The surface to keep in mind is a patch where a helical stretch lies beside a beta strand, offering a mixture of charged side chains, hydrophobic ones and exposed backbone. It belongs to our target, an antibiotic biosynthesis monooxygenase from Rhodobacterales.

Here is the target's sequence: MYVVTVSLTAVAGRAAELRAVLAENAARSVADEPGCRRFDVCETEGAPGRFFLYELYDDRAAFDSHLATPHYAVFRDRSAALVQDKEVQTHVLDPR

The binder is a 118-residue nanobody, which starts as: QVKLEESGGGLVQAGGSLRLSCAASGRTDSLIWMGWFRQTPGKERELVAAIVMSNGGTHYADSVKGRFTISRDNAKSTVYLQMNSLKPEDTAVYYCAADAYGSRREYWGPGTQVTVSS

Backbone model:
Amino acid sequence: MYVVTVSLTAVAGRAAELRAVLAENAARSVADEPGCRRFDVCETEGAPGRFFLYELYDDRAAFDSHLATPHYAVFRDRSAALVQDKEVQTHVLDPR
Amino acid sequence: QVKLEESGGGLVQAGGSLRLSCAASGRTDSLIWMGWFRQTPGKERELVAAIVMSNGGTHYADSVKGRFTISRDNAKSTVYLQMNSLKPEDTAVYYCAADAYGSRREYWGPGTQVTVSS
């Protein structure tokens, strides 16, 4: 399985907006993408406005398909003004 | 690091065409997607078009669908925006944007002005 992790920091005063946009993208990803197994949105304890995403896909092709979905396009559009910092990393999940 | 630089903006009559280019340099093999946003004074940037670097999947804003085409040069880390049937409401600063694996931020170009006169 293929794992994507994302760390985000919201622009000051816009954390609630970013939370809503992340939640919608996460919900649509799990609901509408057969290859998206899990999409967790975490808010970092003690650090308001900092988010961590754990995304689980069947394979790399499933992640590539996620990037071309209508709900990801909405996320890309809406988040452009809300994110101060972002780091995207990819991993291969240990099959055990 | 990735650096983005736009070109191809300018003044054009309504109904005309322009082609924007965005050249990416640096760690371009880590690019996830590249695309175009536009901004008019007093408004937030809005997405115009994007292309997924791995599979070529594209997305367009409804306001430009059928008139604008995003494409990628496979041999270079360059994306193009072909803008046809331009309208005065397409007047904006156009920004190239990209996301990359392992980066700490999205990347943005300095912007190029597109002006459509009637």

Nobody has measured binding here; every structure and outcome comes from a computational prediction. Residues are numbered sequentially along each chain, without an antibody scheme. Each candidate is made from the best design so far, which we call the parent.

The starting nanobody cannot be placed on the target with confidence. We begin with Ala100→Phe in its CDR3 loop, and predicted affinity falls relative to the parent. With no reliable pose for either version, contacts cannot tell us why.

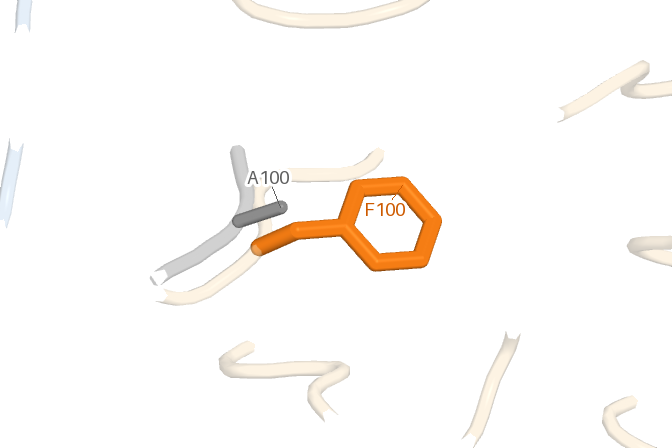
Ala100→Phe, with the old side chain gray and the new one orange; target residues, blue in other close-ups, are too distant to draw. In every panel, a dashed line is a polar contact in that particular model; only those that persist from model to model count as bonds in the text.

The Val52→Ile + Tyr101→Pro change, spanning CDR2 and CDR3, seems to hurt predicted binding. Isoleucine adds bulk and proline restricts the backbone, but the pose stays uncertain and we cannot blame either individually.

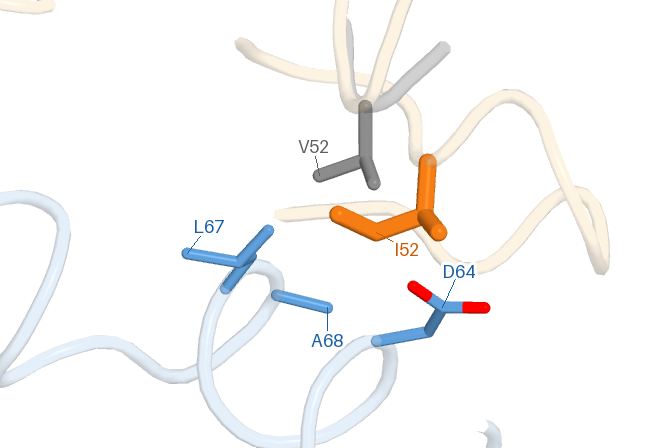
Val52→Ile, with target Asp64, Leu67 and Ala68.

Introducing Val52→Asn is expected to lower binding. A small hydrophobic side chain in CDR2 becomes a polar amide, again without a dependable pose to explain the result.

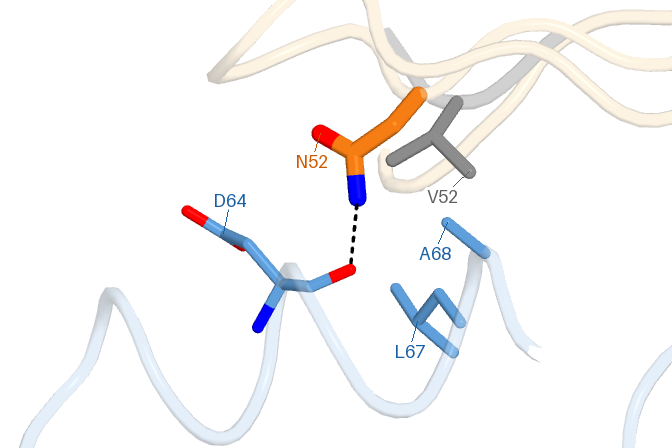
Val52→Asn, with target Asp64, Leu67 and Ala68.

With Tyr101→Lys on the binder, computed affinity decreases. CDR3 trades an aromatic ring for a flexible, positively charged chain, and there is still no settled interface to interpret. The starting sequence remains the parent.

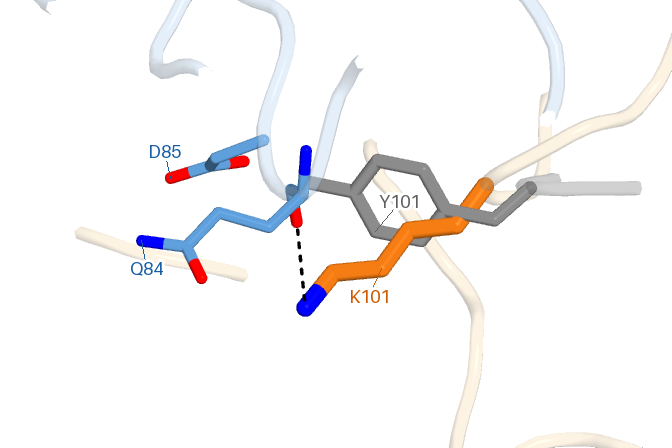
Tyr101→Lys, with target Gln84 and Asp85 and the old binder laid onto the new pose.

The Gly102→Asn change seems to help predicted binding, and this candidate becomes the parent. Now we have a pose to read, in which the backbone of binder Asn102 hydrogen-bonds to the backbone of Val88 in the target's strand. Glycine could in principle make that bond too, so the benefit may be indirect: asparagine is less flexible, yet comfortable in turns, and may favor a loop shape that meets the strand.

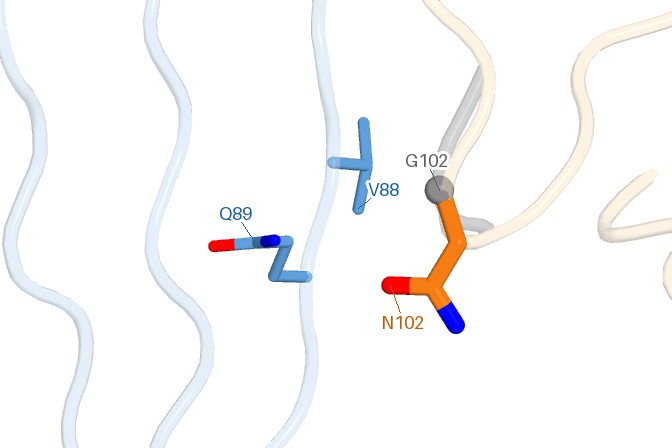
Gly102→Asn, with target Val88 and Gln89.

Introducing Asn102→Ser + Glu106→Gln is predicted to lower binding. In the parent, Asn102 bonds to target Val88, while Glu106 rests against target Lys86 and forms a salt bridge with it. Neutral glutamine cannot keep that charge pairing, and the pose becomes uncertain, although either mutation could be responsible.

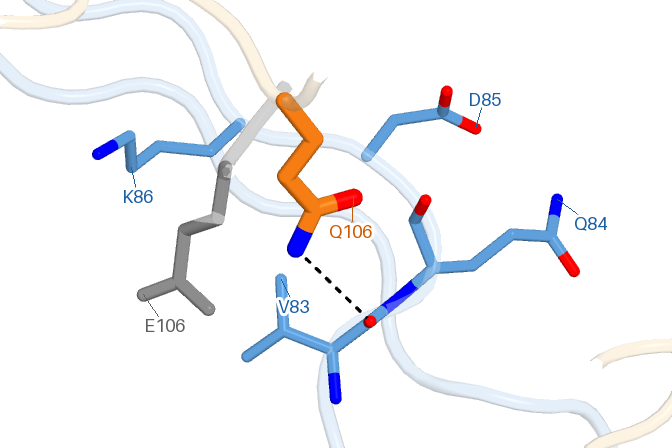
Glu106→Gln, with target Val83, Gln84, Asp85 and Lys86.

The next candidate carries Asn102→His, and its modelled affinity is below the parent's. The pose with the backbone bond to target Val88 is no longer reliable. Perhaps a ring suits this part of the loop less well than a compact amide.

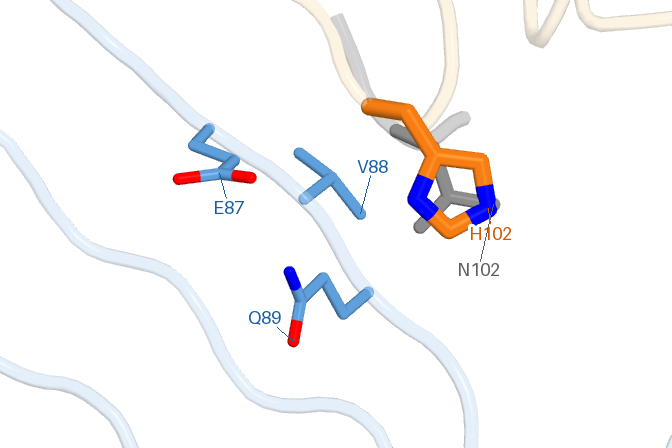
Asn102→His, with target Glu87, Val88 and Gln89.

The Asn102→Arg change appears to hurt predicted binding badly. Again, a defined bond to target Val88 gives way to an uncertain placement. Asparagine outperforms tiny glycine as well as larger histidine and arginine, which suggests that side-chain shape matters even where the backbone makes the contact.

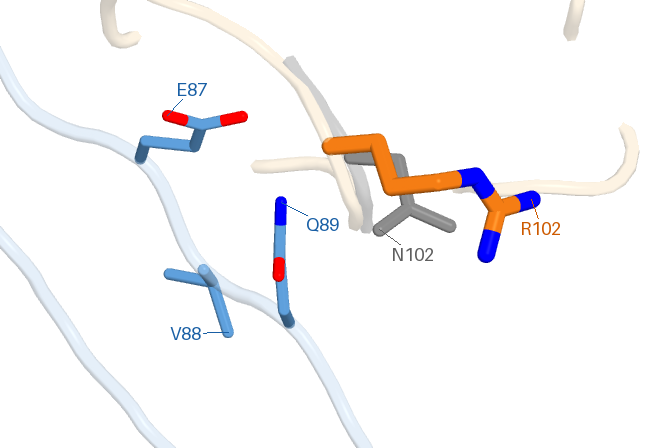
Asn102→Arg, with target Glu87, Val88 and Gln89.

Introducing Arg104→Lys in CDR3 is predicted to raise binding greatly, and we carry it forward. Both residues are positive, and both make a backbone-to-backbone hydrogen bond with target Lys86. Lysine's smaller tip may fit more easily beside the strand, but the contacts do not explain so large a gain.

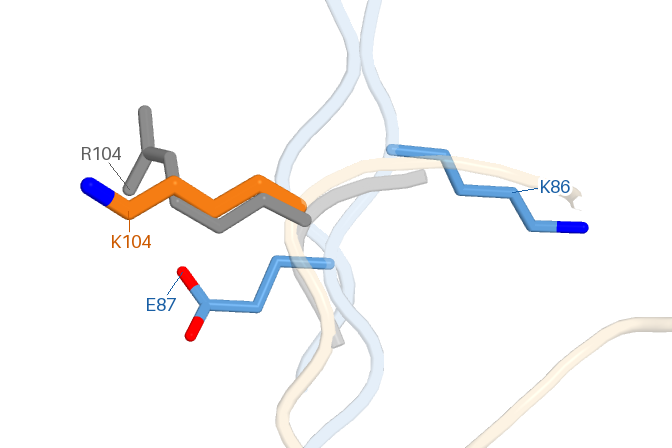
Arg104→Lys, with target Lys86 and Glu87.

With Ile32→Tyr + Glu106→Asp, predicted affinity increases, and both mutations enter the parent. In CDR1, Tyr32 lies against target Leu67 and Val88, as isoleucine did. In CDR3, the shorter Asp106 still touches target Lys86, but its salt bridge moves to target Arg76.

The surroundings shift too. Binder Asp99 gains a hydrogen bond to target Tyr72 and a salt bridge to Arg76, and binder Tyr101 settles against target Arg60. Meanwhile binder Trp33 loses its hydrogen bond to target Tyr72, and binder Leu47 and Ala50 leave target Arg76. Pairing that arginine with acids plausibly outweighs the losses, though we cannot credit either mutation alone.

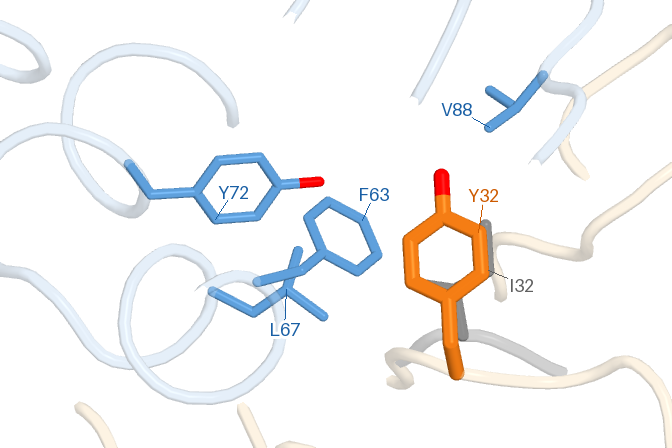
Ile32→Tyr, with target Phe63, Leu67, Tyr72 and Val88.

The Ala100→Arg change seems to weaken modelled binding. Alanine only grazes target Val88, and arginine does no more. The contacts leave the loss unexplained, though the loop may be taking on bulk and charge for no return.

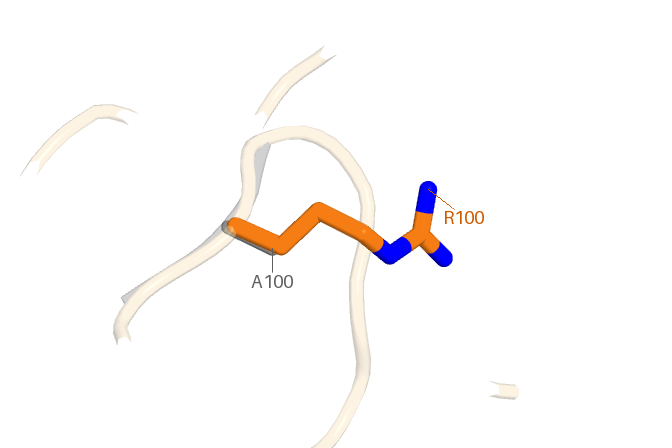
Ala100→Arg, with no target residue near enough to draw.

Introducing Val52→Ile + Ser103→Tyr is expected to lower binding sharply. Binder residue 52 still sits against target Leu67 and Ala68, and binder residue 103 still just brushes target Lys86, Glu87 and Val88. Both grow without finding new partners, so crowding is possible, but the contacts reveal no cause.

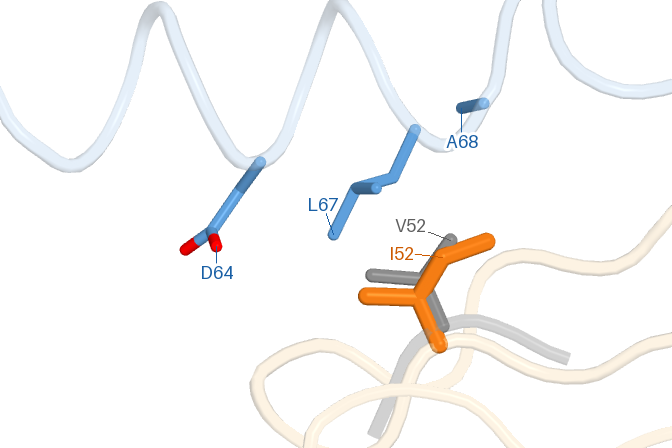
Val52→Ile, with target Asp64, Leu67 and Ala68.

With Ser54→Arg in CDR2, computed affinity roughly matches the parent's. Serine hydrogen-bonds to target Asp64; arginine forms a salt bridge there and lies against both Asp64 and target Arg60, bringing like charges together. Elsewhere, binder Val52 reaches target Asp64 and binder Lys104 pairs with target Glu87, while binder Tyr101 leaves target Arg60. Gains and costs appear to cancel, and the parent keeps serine.

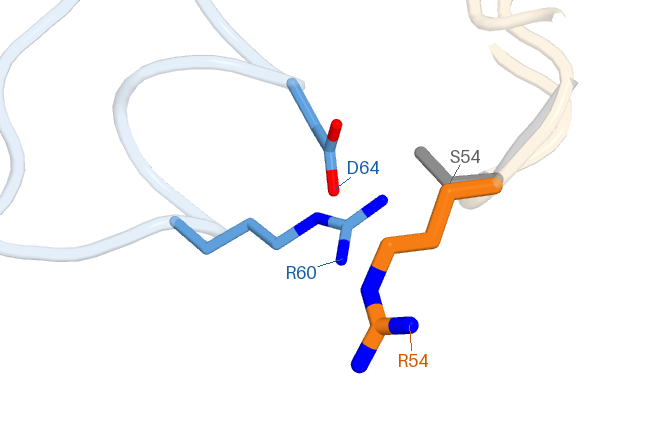
Ser54→Arg, with target Arg60 and Asp64.

The Asp99→Arg + Arg105→Leu change in CDR3 seems to hurt predicted binding severely. In the parent, Asp99 hydrogen-bonds to target Tyr72 and forms salt bridges with target Arg76 and Lys86, while binder Arg105 pairs with that lysine through their backbones. The candidate has no trustworthy pose. Reversing a charge beside positive target residues is a likely cause, though the leucine may contribute.

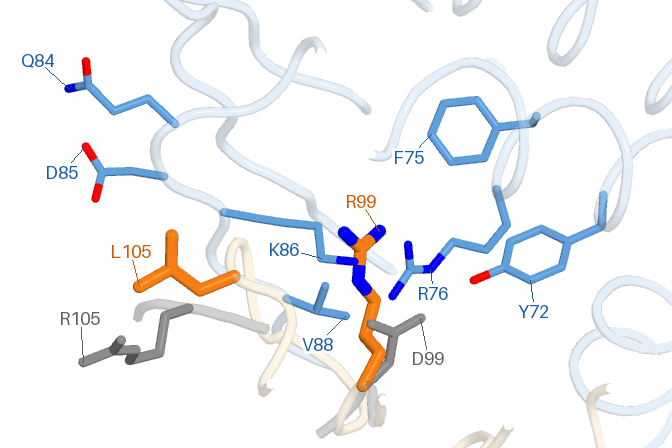
Asp99→Arg + Arg105→Leu, laid onto the parent's pose, with target Tyr72, Phe75, Arg76, Gln84, Asp85, Lys86 and Val88.

Introducing Tyr101→Phe is predicted to raise binding, giving us a new parent. Removing the hydroxyl costs a hydrogen bond to target Arg60, but the ring stays against target Arg60, Phe63 and Thr90 and now reaches Val88 as well. In the framework, binder Glu44 loses contact with target Ala81. We can infer that snug hydrophobic packing is worth more here than the hydrogen bond.

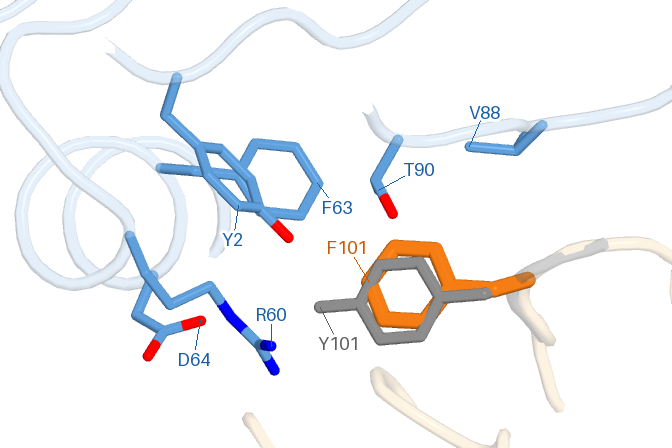
Tyr101→Phe, with target Tyr2, Arg60, Phe63, Asp64, Val88 and Thr90.

With Tyr32→Leu + Ser103→Thr, modelled affinity drops relative to the parent. Leucine touches target Phe63 in place of Leu67 and Val88, while threonine, like serine, only skims the strand. Binder Glu44 regains target Ala81, but binder Phe101 loses its packing against target Arg60, Phe63 and Val88. Binder Tyr32 may help seat that ring, although this pair of mutations does not isolate its role.

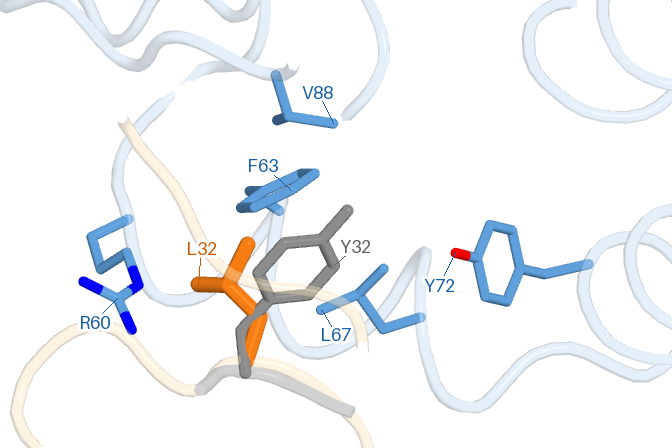
Tyr32→Leu, with target Arg60, Phe63, Leu67, Tyr72 and Val88.

The Ala98→Asp change, at the base of CDR3, appears to hurt predicted binding. Alanine has no lasting contact with the target, and aspartate scarcely reaches target Arg76. Binder Lys104 loses its backbone bond to target Lys86, and binder Asp106 its salt bridge to Arg76. An extra acid near an arginine sounds attractive, but this one probably disturbs the loop that holds the existing partners in place.

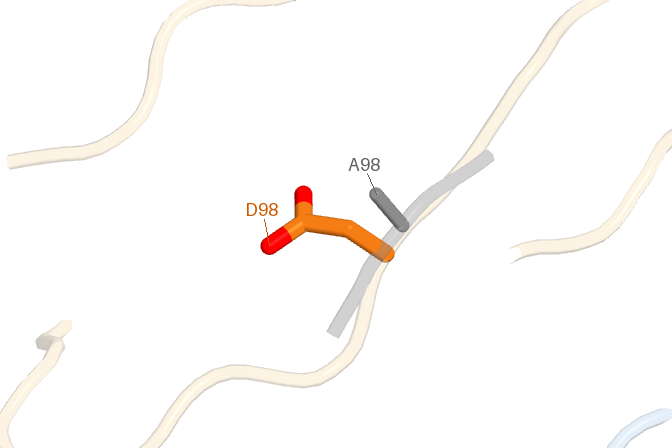
Ala98→Asp, with no target residue near enough to draw.

Introducing Trp33→Gln + Gly57→Ile, in CDR1 and CDR2, is expected to lower binding greatly. Glutamine keeps tryptophan's contacts with target Tyr72 and Arg76 and adds hydrogen bonds to both. Isoleucine presses against target Ala68, which glycine hardly met, and binder Asn102 gains hydrogen bonds to target Thr90.

But look at the framework. Binder Phe37 loses target Arg76, and binder Leu47 shifts onto that arginine, giving up its packing against target Ala73 and its backbone hydrogen bond to Asp77. The new polar bonds may be poor compensation for a broad ring and a well-seated framework, or losing glycine may strain CDR2; we cannot separate the two.

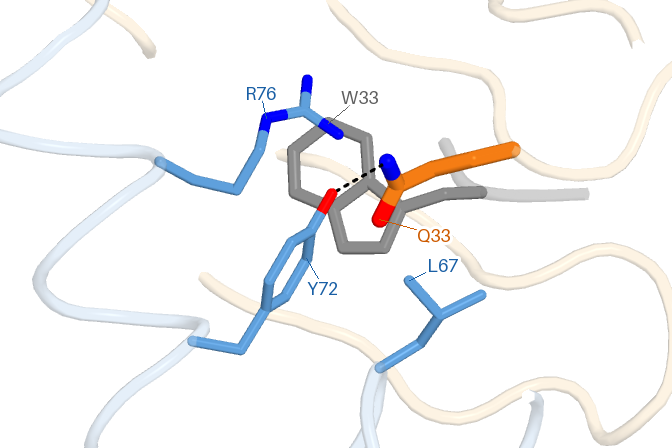
Trp33→Gln, with target Leu67, Tyr72 and Arg76.

With Asp99→Tyr, predicted affinity falls far below the parent's. Tyrosine leans on target Arg76 but gives up the hydrogen bond to target Tyr72 and the salt bridges to Arg76 and Lys86. Binder Phe37 also leaves Arg76, and a new salt bridge from binder Asp106 to target Lys86 does not make up the difference. This single mutation is our clearest evidence that the site favors a small acid at binder position 99.

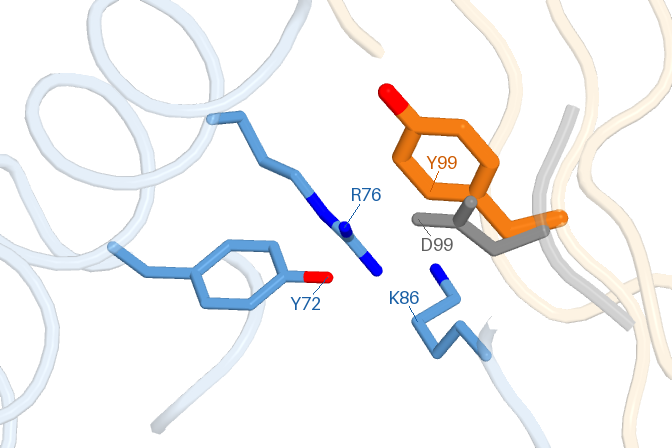
Asp99→Tyr, with target Tyr72, Arg76 and Lys86.

The best design overall therefore carries Ile32→Tyr + Tyr101→Phe + Gly102→Asn + Arg104→Lys + Glu106→Asp. It has a confidently modelled interface and is predicted to bind far better than the starting nanobody.

Its sequence is: QVKLEESGGGLVQAGGSLRLSCAASGRTDSLYWMGWFRQTPGKERELVAAIVMSNGGTHYADSVKGRFTISRDNAKSTVYLQMNSLKPEDTAVYYCAADAFNSKRDYWGPGTQVTVSS

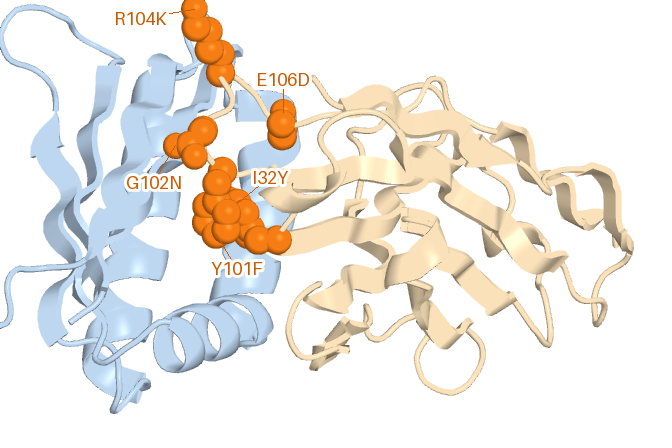
The whole final complex, target pale blue and binder pale orange, with side chains that differ from the start as orange spheres.

So what does this target want from a binder? The predictions favor a CDR3 that meets its strand backbone to backbone, with binder Asn102 on target Val88, and binder Lys104 and Arg105 on target Lys86. Side chains matter even there, with asparagine preferred at 102 and lysine over arginine at 104. The target's positive patch calls for well-placed acids: binder Asp99 engaging target Tyr72, Arg76 and Lys86, and binder Asp106 joining it on Arg76.

Around those polar contacts, the predictions favor aromatic packing, with binder Phe101 against target Arg60, Phe63, Val88 and Thr90, binder Tyr32 against target Leu67 and Val88, and binder Trp33 against target Tyr72 and Arg76. Small Val52 and Ser54 suffice in CDR2. The binder's hydrophobic framework residues Phe37, Leu47 and Trp108 cover more of the helical surface, and its Glu44 pairs with target Arg14.

The predictions argue against replacing the binder's acid at 99, adding one at 98, or putting bulky side chains at 100 or 102. They also caution against judging a mutation by its new hydrogen bonds alone, since those can come with lost packing elsewhere.